The target is phosphopantetheine adenylyltransferase: MKIAIYPGTFDPVTNGHYDLIKRAACMFEKLVIGVAESPSKATLFSLDERVALLRETCYELPNVSVEGFSGLLVDFATEQNASILVRGLRTTMDFEYEFGLTTMYRRLKPELESLFLTPSEEFAFLSSTLVREVAIHGGEIEQFVPGCVHQAVVAKVKAFKN

The starting nanobody, numbered sequentially along its chain, was: QVQLVESGGGLVQAGGSLRLSCAASGFTVSDYNMAWFRRAPGKEREFVAYIRAKTGKTEYTDSVKGRFTISRDHAKNTVSLQMNSLRPEDTAVYYCAKIDVGDPDDPDYWGQGTRVTVSA

Structure prediction before any mutation:
């Protein structure tokens, strides 16, 4: 049986991420969502907030766990006893980016296999960056994110305006 | 804010040497995993060299192993790539990267690159 990791910043998690999580959870005995600390990036949510939102979003998925991590992804995979790295691919640009990183991962941890999933058509355009940009400029995001995430983003944006 | 600026590229004859430098601001280089990547004409970006934050352990792609050396300088807050015994196949734009998650939706920090051309 295989343990997979699905890493990302998830700032915040979107319905596109959740769609991929559900599909990956059906493929593996265990799926670990790795939430990267990313301390040098200006994230909308703290690490603890992002982990909490993912745990709430995925609470109905019994074989999914959520763990924050810092440092190198391949070290996190080793700590989790994972042999599969799950990534999403939306565009040709995503592939070029991921290919470069895959050459690094293969050198650092050859036993870690990368698996790429394409999005459902419904979510092909969706990213955390889009959600943040729309929300900060006063647009509606309810259709793009889980309900708990919607409420959290609205609250965060309101706090910025005070 | 995080910024990476590569320098030291240029034209060099095969068999020659170049030293690339990556000046970092907004973070301390020795606290993070750092890497060099390259993109040759008509090819995808590929891994070249890596240095781990904690241990300082280095790794290299096979085609440069023994010829290239990655290092860091805490006092200057730089990462360097010493490239010896250069070959025409090493012709590429070389990028310095601060490696975090490797997520295209929220990408790691990269420099703009420095061009290395190795003539026969």
């Amino acid at each position: 049986m295989k343990i997979a990791i699905y890493p990302g910043t998830f700032d915040p998690v979107t319905n596109g991420h959740y769609d991929l999580i559900k599909r990956a959870a059906c493929m593996f005995e265990k799926l670990v969502i790795g939430v990267a600390e990313s301390p040098s990036k200006a994230t909308l949510f703290s690490l603890d907030e992002r982990v909490a939102l993912l745990r709430e979003t995925c609470y109905e998925l019994p074989n999914v766990s959520v763990e924050g991590f810092s440092g190198l992804l391949v070290d996190f995979a080793t700590e989790q006893n994972a042999s599969i790295l799950v990534r999403g691919l939306r565009t040709t640009m995503d592939f070029e980016y991921e290919f470069g990183l895959t050459t690094m991962y293969r050198r650092l941890k050859p036993e870690l296999e990368s698996l790429f999933l394409t999005p459902s058509e419904e979510f092909a355009f969706l990213s955390s960056t889009l959600v943040r940009e729309v929300a900060i400029h006063g647009g509606e995001i309810e259709q793009f994110v889980p309900g708990c995430v919607h409420q959290a983003v609205v609250a965060k944006v309101k706090a910025f305006k005070n | 804010q995080v910024q990476l600026v590569e320098s030291g590229g240029g034209l060099v004859q095969a068999g020659g040497s170049l030293r690339l430098s990556c000046a970092a601001s907004g973070f301390t280089v020795s606290d993070y995993n750092m890497a060099w990547f390259r993109r040759a004409p008509g090819k995808e970006r590929e891994f070249v060299a890596y240095i781990r934050a904690k241990t300082g352990k280095t790794e290299y792609t096979d085609s440069v192993k023994g010829r290239f050396t990655i290092s860091r300088d805490h006092a200057k807050n730089t990462v360097s790539l010493q490239m010896n015994s250069l070959r025409p196949e090493d012709t590429a734009v070389y990028y310095c990267a601060k490696i975090d998650v490797g997520d295209p939706d929220d990408p790691d920090y990269w420099g703009q690159g420095t061009r290395v051309t190795v003539s026969a």

All structures and effects on binding described here come from structure prediction, so they are presumably reasonable guesses, but none was measured.

The first step, I99→M in the binder's CDR3, decreased predicted affinity. Isoleucine had packed against target M104, whereas the methionine variant could not be placed on the target with confidence. A compact, branched side chain may suit this spot better than a flexible one. The starting design was retained.

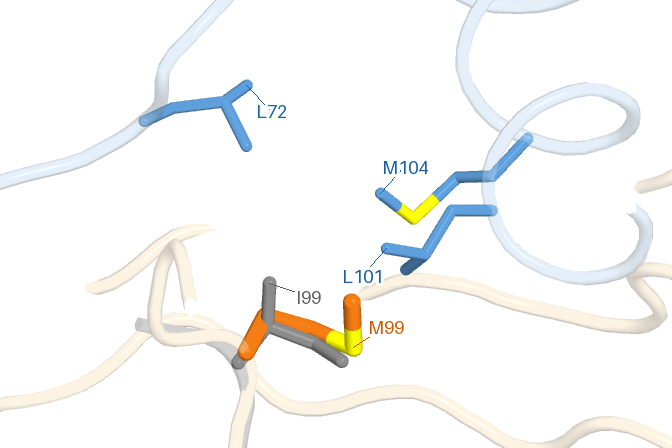
I99→M beside target L72, L101 and M104, with the old side chain gray, the new one orange and target residues blue. Only one of the repeated predictions is pictured each time, with dashes for its possible hydrogen bonds; the description keeps to bonds found in a majority of the models.

With N33→I in CDR1, the nanobody was predicted to bind more weakly. Asparagine had only grazed target G71 and L72, and the variant gave no reliable pose, so the contacts left the loss unexplained. The mutation was dropped.

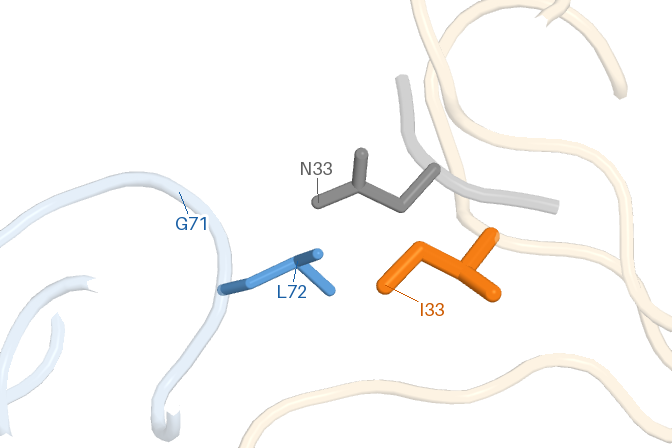
N33→I near target G71 and L72.

Y109→D in CDR3 increased predicted affinity. Neither side chain held a steady contact with the target, although binder F37 gained packing against target L101. The benefit may have been indirect, through the loop's shape or charge. This became the best design so far.

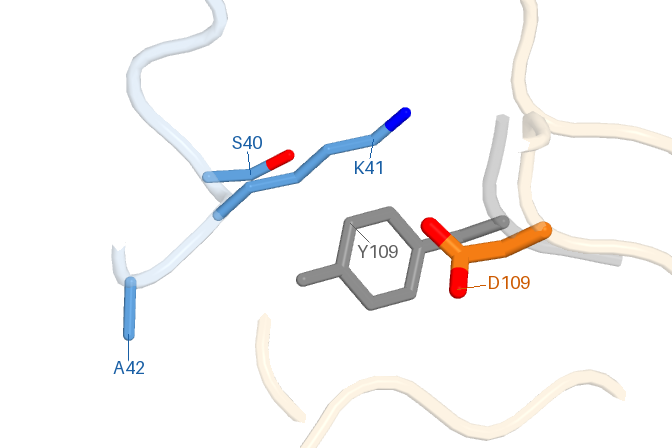
Y109→D with target S40, K41 and A42.

The next step, P107→Y in CDR3, was expected to give a weaker binder. Proline had packed against target Y97 and made a backbone hydrogen bond to target K41. Tyrosine lost that bond but kept Y97, reached target M93 and hydrogen-bonded to target D94. Among other shifts, binder D103 left target G8 and T9 for H17. In this version of the loop, the gains apparently did not cover the losses, and proline stayed.

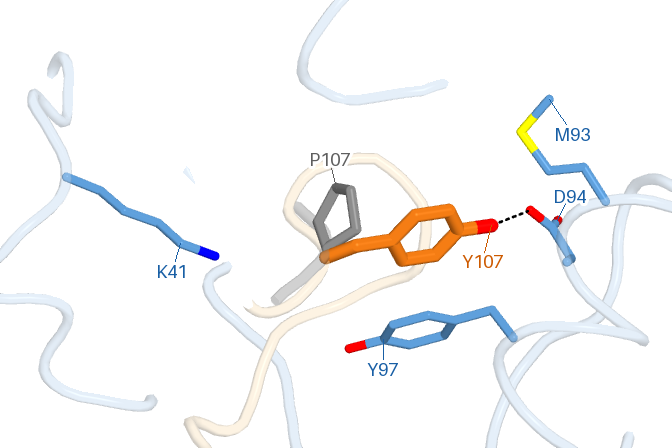
P107→Y among target K41, M93, D94 and Y97.

Predicted affinity fell with N33→M. In place of asparagine's glancing contacts, methionine packed against target L72, M104 and L108. However, binder Y50 lost L72 and M104, and binder E59 lost L108. The longer side chain seemed to displace its neighbours from a patch they already covered, and it was not kept.

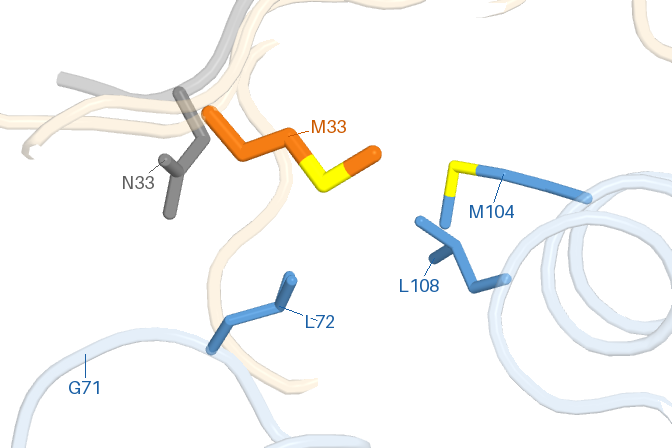
N33→M facing target G71, L72, M104 and L108.

Combining D105→Q with P107→Y gave a design predicted to bind more weakly. Binder D105 had formed a salt bridge with target R90 and contacted target S127 and T129, while the neutral glutamine merely brushed target H17. Binder Y107 again traded the bond to target K41 for one to target D94. Losing the charge pair plausibly hurt, but D105→Q was not tested alone. Both mutations were discarded.

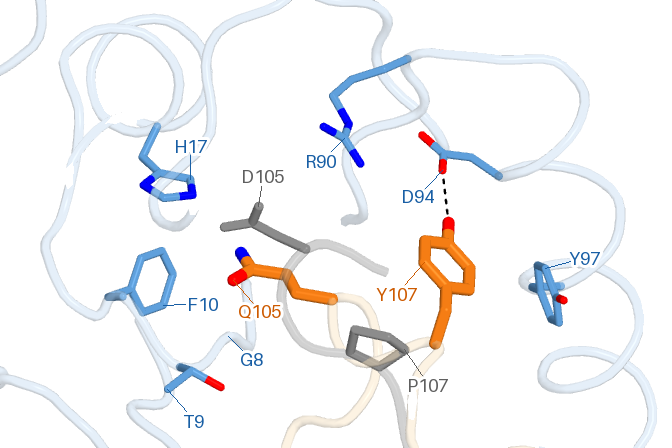
D105→Q and P107→Y with target residues including H17, R90, D94 and Y97.

D31→N in CDR1 left predicted affinity essentially unchanged. Neither residue made a lasting contact with the target, which probably explains why removing the charge mattered so little. The best design so far kept D31.

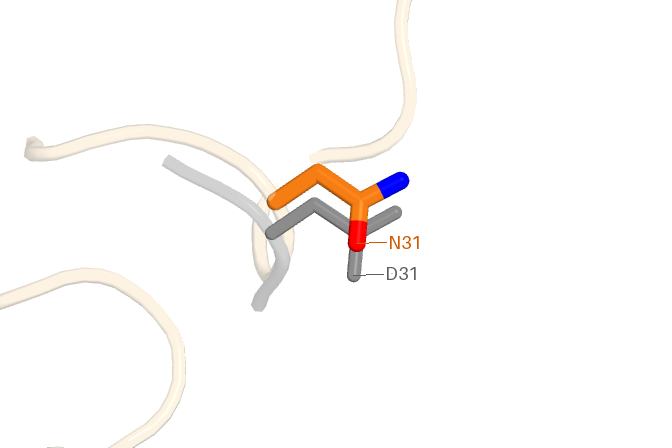
D31→N, with no target residue close enough to be drawn.

The pair D103→K and P107→L was expected to make a far weaker binder. Binder D103 had rested against target G8 and hydrogen-bonded to the backbone of target T9, while binder P107 had engaged target K41 and Y97. No dependable pose emerged, and the effect of reversing the charge could not be separated from that of replacing the proline. Neither change was kept.

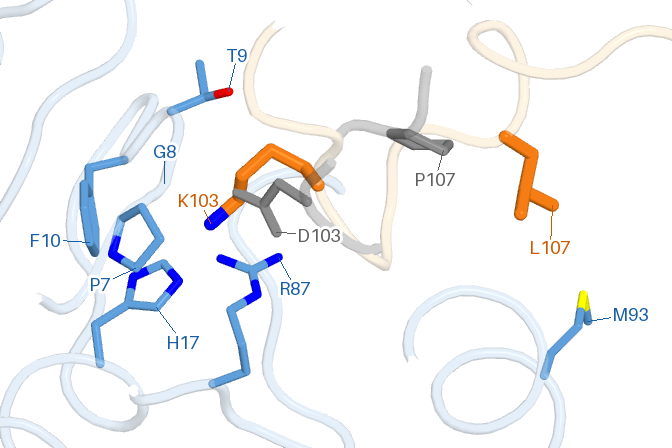
D103→K and P107→L near target G8, T9, H17, R87 and M93.

P107→F lowered predicted affinity and was set aside. Phenylalanine still packed against target Y97, but the backbone bond to target K41 disappeared, and binder P104 lost its contacts with target Y97 and E98. An aromatic ring here may have been hard to accommodate with the rest of the loop unchanged.

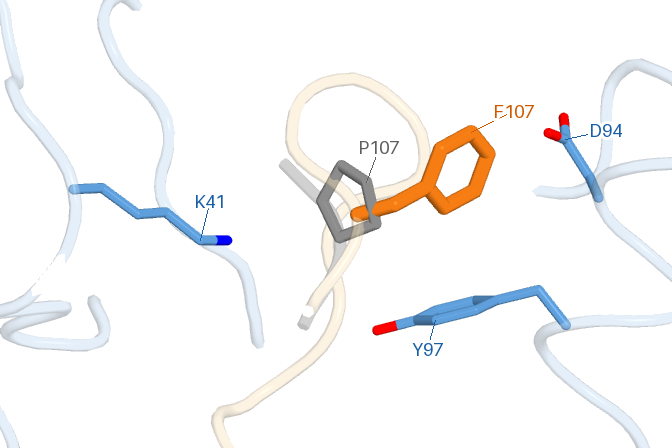
P107→F beside target K41, D94 and Y97.

When E59→W in CDR2 was paired with D103→T, predicted affinity decreased sharply. Binder E59 had lain against target L108, and binder D103 against target G8 and T9. The modelled complex was too uncertain to show new contacts, and either mutation could have been responsible. Both were dropped.

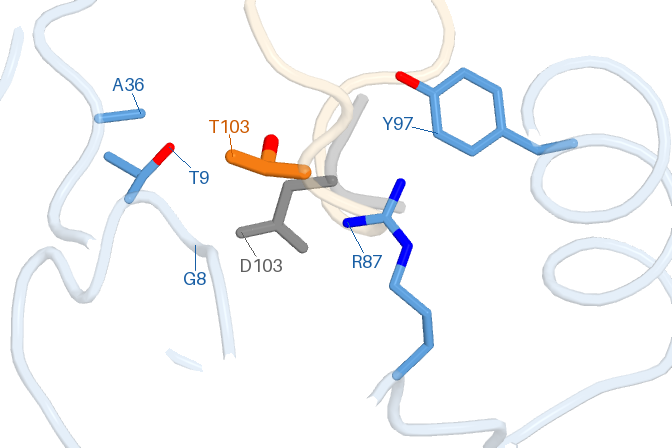
D103→T with target G8, T9, A36, R87 and Y97.

After Y50→F in CDR2, the nanobody was predicted to bind more tightly. Both rings packed against target L72, M104 and L108, so no new contact accounted for the gain. All three are nonpolar, and removing the hydroxyl probably avoided the cost of burying a polar group among them. F50 joined D109 in the best design so far.

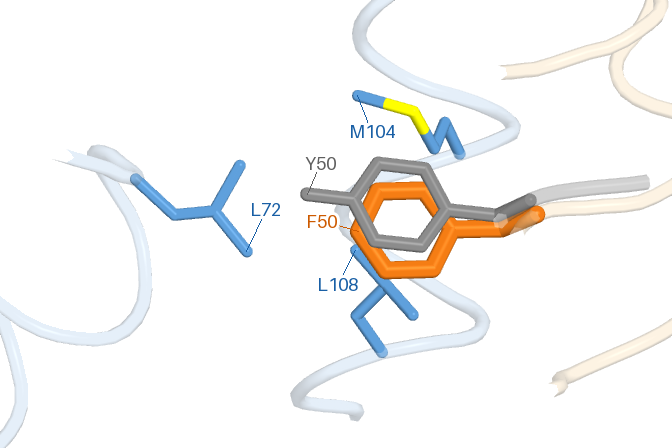
Y50→F against target L72, M104 and L108.

The reversal F50→Y, made together with P104→S in CDR3, reduced predicted affinity. Binder position 50 kept the same partners. Binder P104 had packed against target D94, Y97 and E98; serine added a hydrogen bond to D94 but lost E98, and binder D103 let go of target G8 and T9. The preceding step suggested that the restored hydroxyl was a cost, leaving serine's share unknown. The pair was rejected.

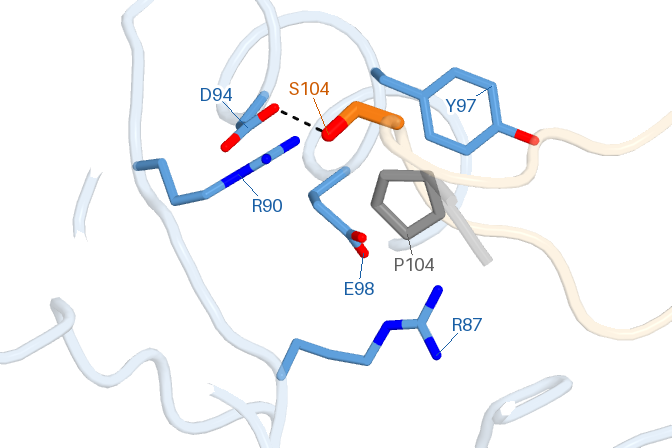
P104→S among target R87, R90, D94, Y97 and E98.

A design carrying R52→H in CDR2 and D108→F in CDR3 was predicted to bind far more weakly. Binder R52 had formed a salt bridge with target D75, and binder D108 had hydrogen-bonded to target Y97. Histidine is shorter than arginine and mostly neutral, and phenylalanine's side chain cannot replace aspartate's hydrogen bond. Either change could have hurt, but there was no trustworthy pose to inspect, and neither was carried forward.

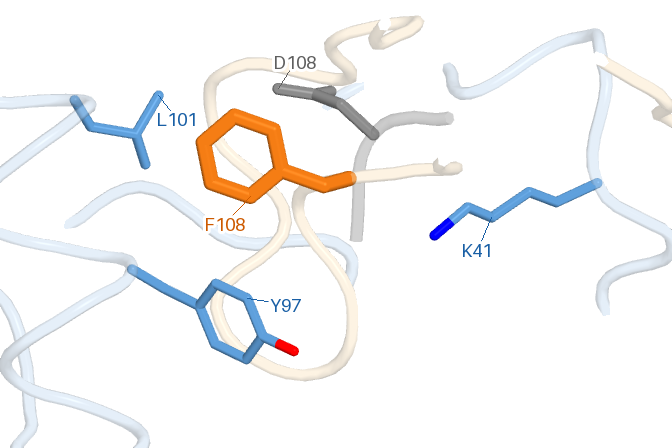
D108→F near target K41, Y97 and L101.

P104→Y together with P107→Y was expected to give a stronger binder. Position 104 left target D94, Y97 and E98 to pack against target G88, L89 and R90. Binder Y107 gave up the backbone bond to target K41, covered the vacated patch and hydrogen-bonded to E98. Elsewhere, binder Y32 gained a hydrogen bond to the backbone of target S40. Since P107→Y alone had lowered predicted affinity, the tyrosines may have cooperated, one making room for the other, although P104→Y was never tried alone. Both entered the best design so far.

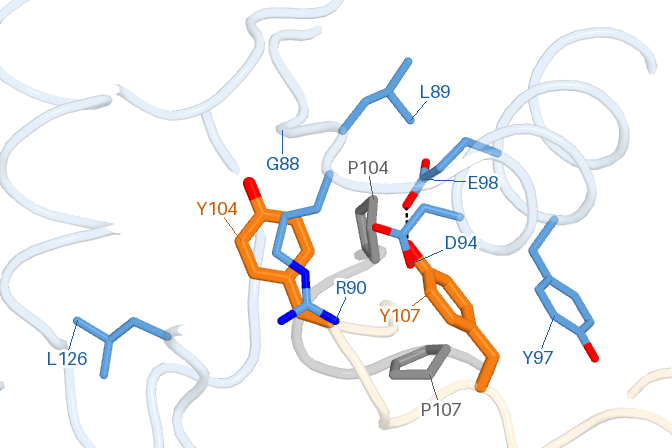
P104→Y and P107→Y with target G88, L89, R90, D94, Y97 and E98, the old binder laid onto the new pose.

Predicted affinity decreased with Y104→K and D106→L. Lysine abandoned target G88, L89 and R90 for a salt bridge with target D94 and packing against target Y97. Leucine exchanged aspartate's salt bridge with target K41 for contacts with target P7, G8, T9 and A36. The pose shifted, separating binder Y32 from target S40 and binder N33 from target L72. Neither mutation could be blamed individually, and both were discarded.

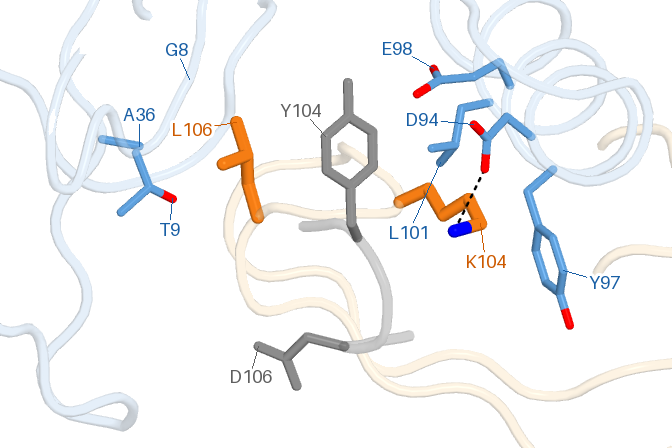
Y104→K and D106→L with target G8, T9, A36, D94 and Y97, the old binder laid onto the new pose.

R52→Y was expected to produce a much weaker binder. Tyrosine packed against target L72, but the salt bridge to target D75 was gone. As the only mutation in this step, it suggested that the charge pair was worth considerably more than extra nonpolar contact. Arginine stayed.

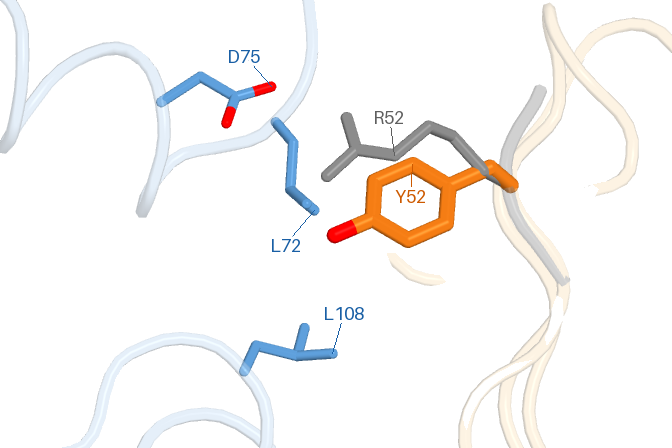
R52→Y beside target L72, D75 and L108.

With Y104→F and Y107→W, predicted affinity stayed about the same. Phenylalanine preserved the packing against target G88, L89 and R90, while tryptophan kept target D94 and Y97 but lost E98. Aromatic packing therefore seemed to matter more than the hydroxyls. The two tyrosines were retained.

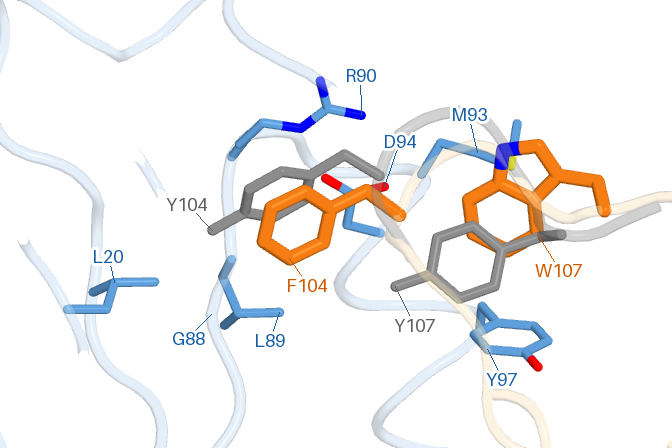
Y104→F and Y107→W among target G88, L89, R90, D94 and Y97.

The best design overall carried Y50→F, P104→Y, P107→Y and Y109→D. Its interface was modelled with confidence, and it was predicted to bind far more tightly than the starting nanobody.

Its sequence was: QVQLVESGGGLVQAGGSLRLSCAASGFTVSDYNMAWFRRAPGKEREFVAFIRAKTGKTEYTDSVKGRFTISRDHAKNTVSLQMNSLRPEDTAVYYCAKIDVGDYDDYDDWGQGTRVTVSA

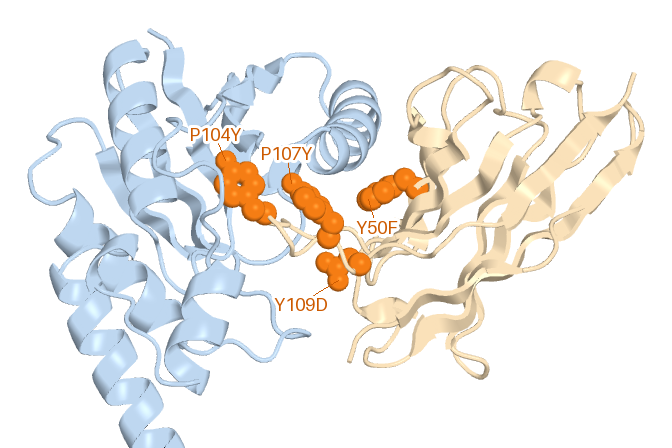
The whole final complex, with the target pale blue, the binder pale orange and side chains that differ from the start as orange spheres.

Taken together, the predictions favored nonpolar coverage of target L72, M104 and L108, with phenylalanine preferred to tyrosine at binder position 50. Binder F37, F47 and I99 also packed around target M104. Beside this patch, the predictions strongly favored keeping binder R52 paired with target D75.

In CDR3, they favored aromatic residues at both 104 and 107, the first against target G88, L89 and R90 and the second against target D94 and Y97. Acidic residues accompanied these rings in the final model: binder D103 hydrogen-bonded to target H17, binder D105 paired with target R90, and binder D106 and D109 both formed salt bridges with target K41. Every step that replaced binder D103, D105, D106 or D108 lowered predicted affinity, though always alongside another mutation, so their individual worth remained uncertain.

On the binder, the predictions argued against methionine at 99, isoleucine or methionine at 33, an aromatic residue at 107 while 104 remained proline, and trading an established salt bridge for nonpolar contact.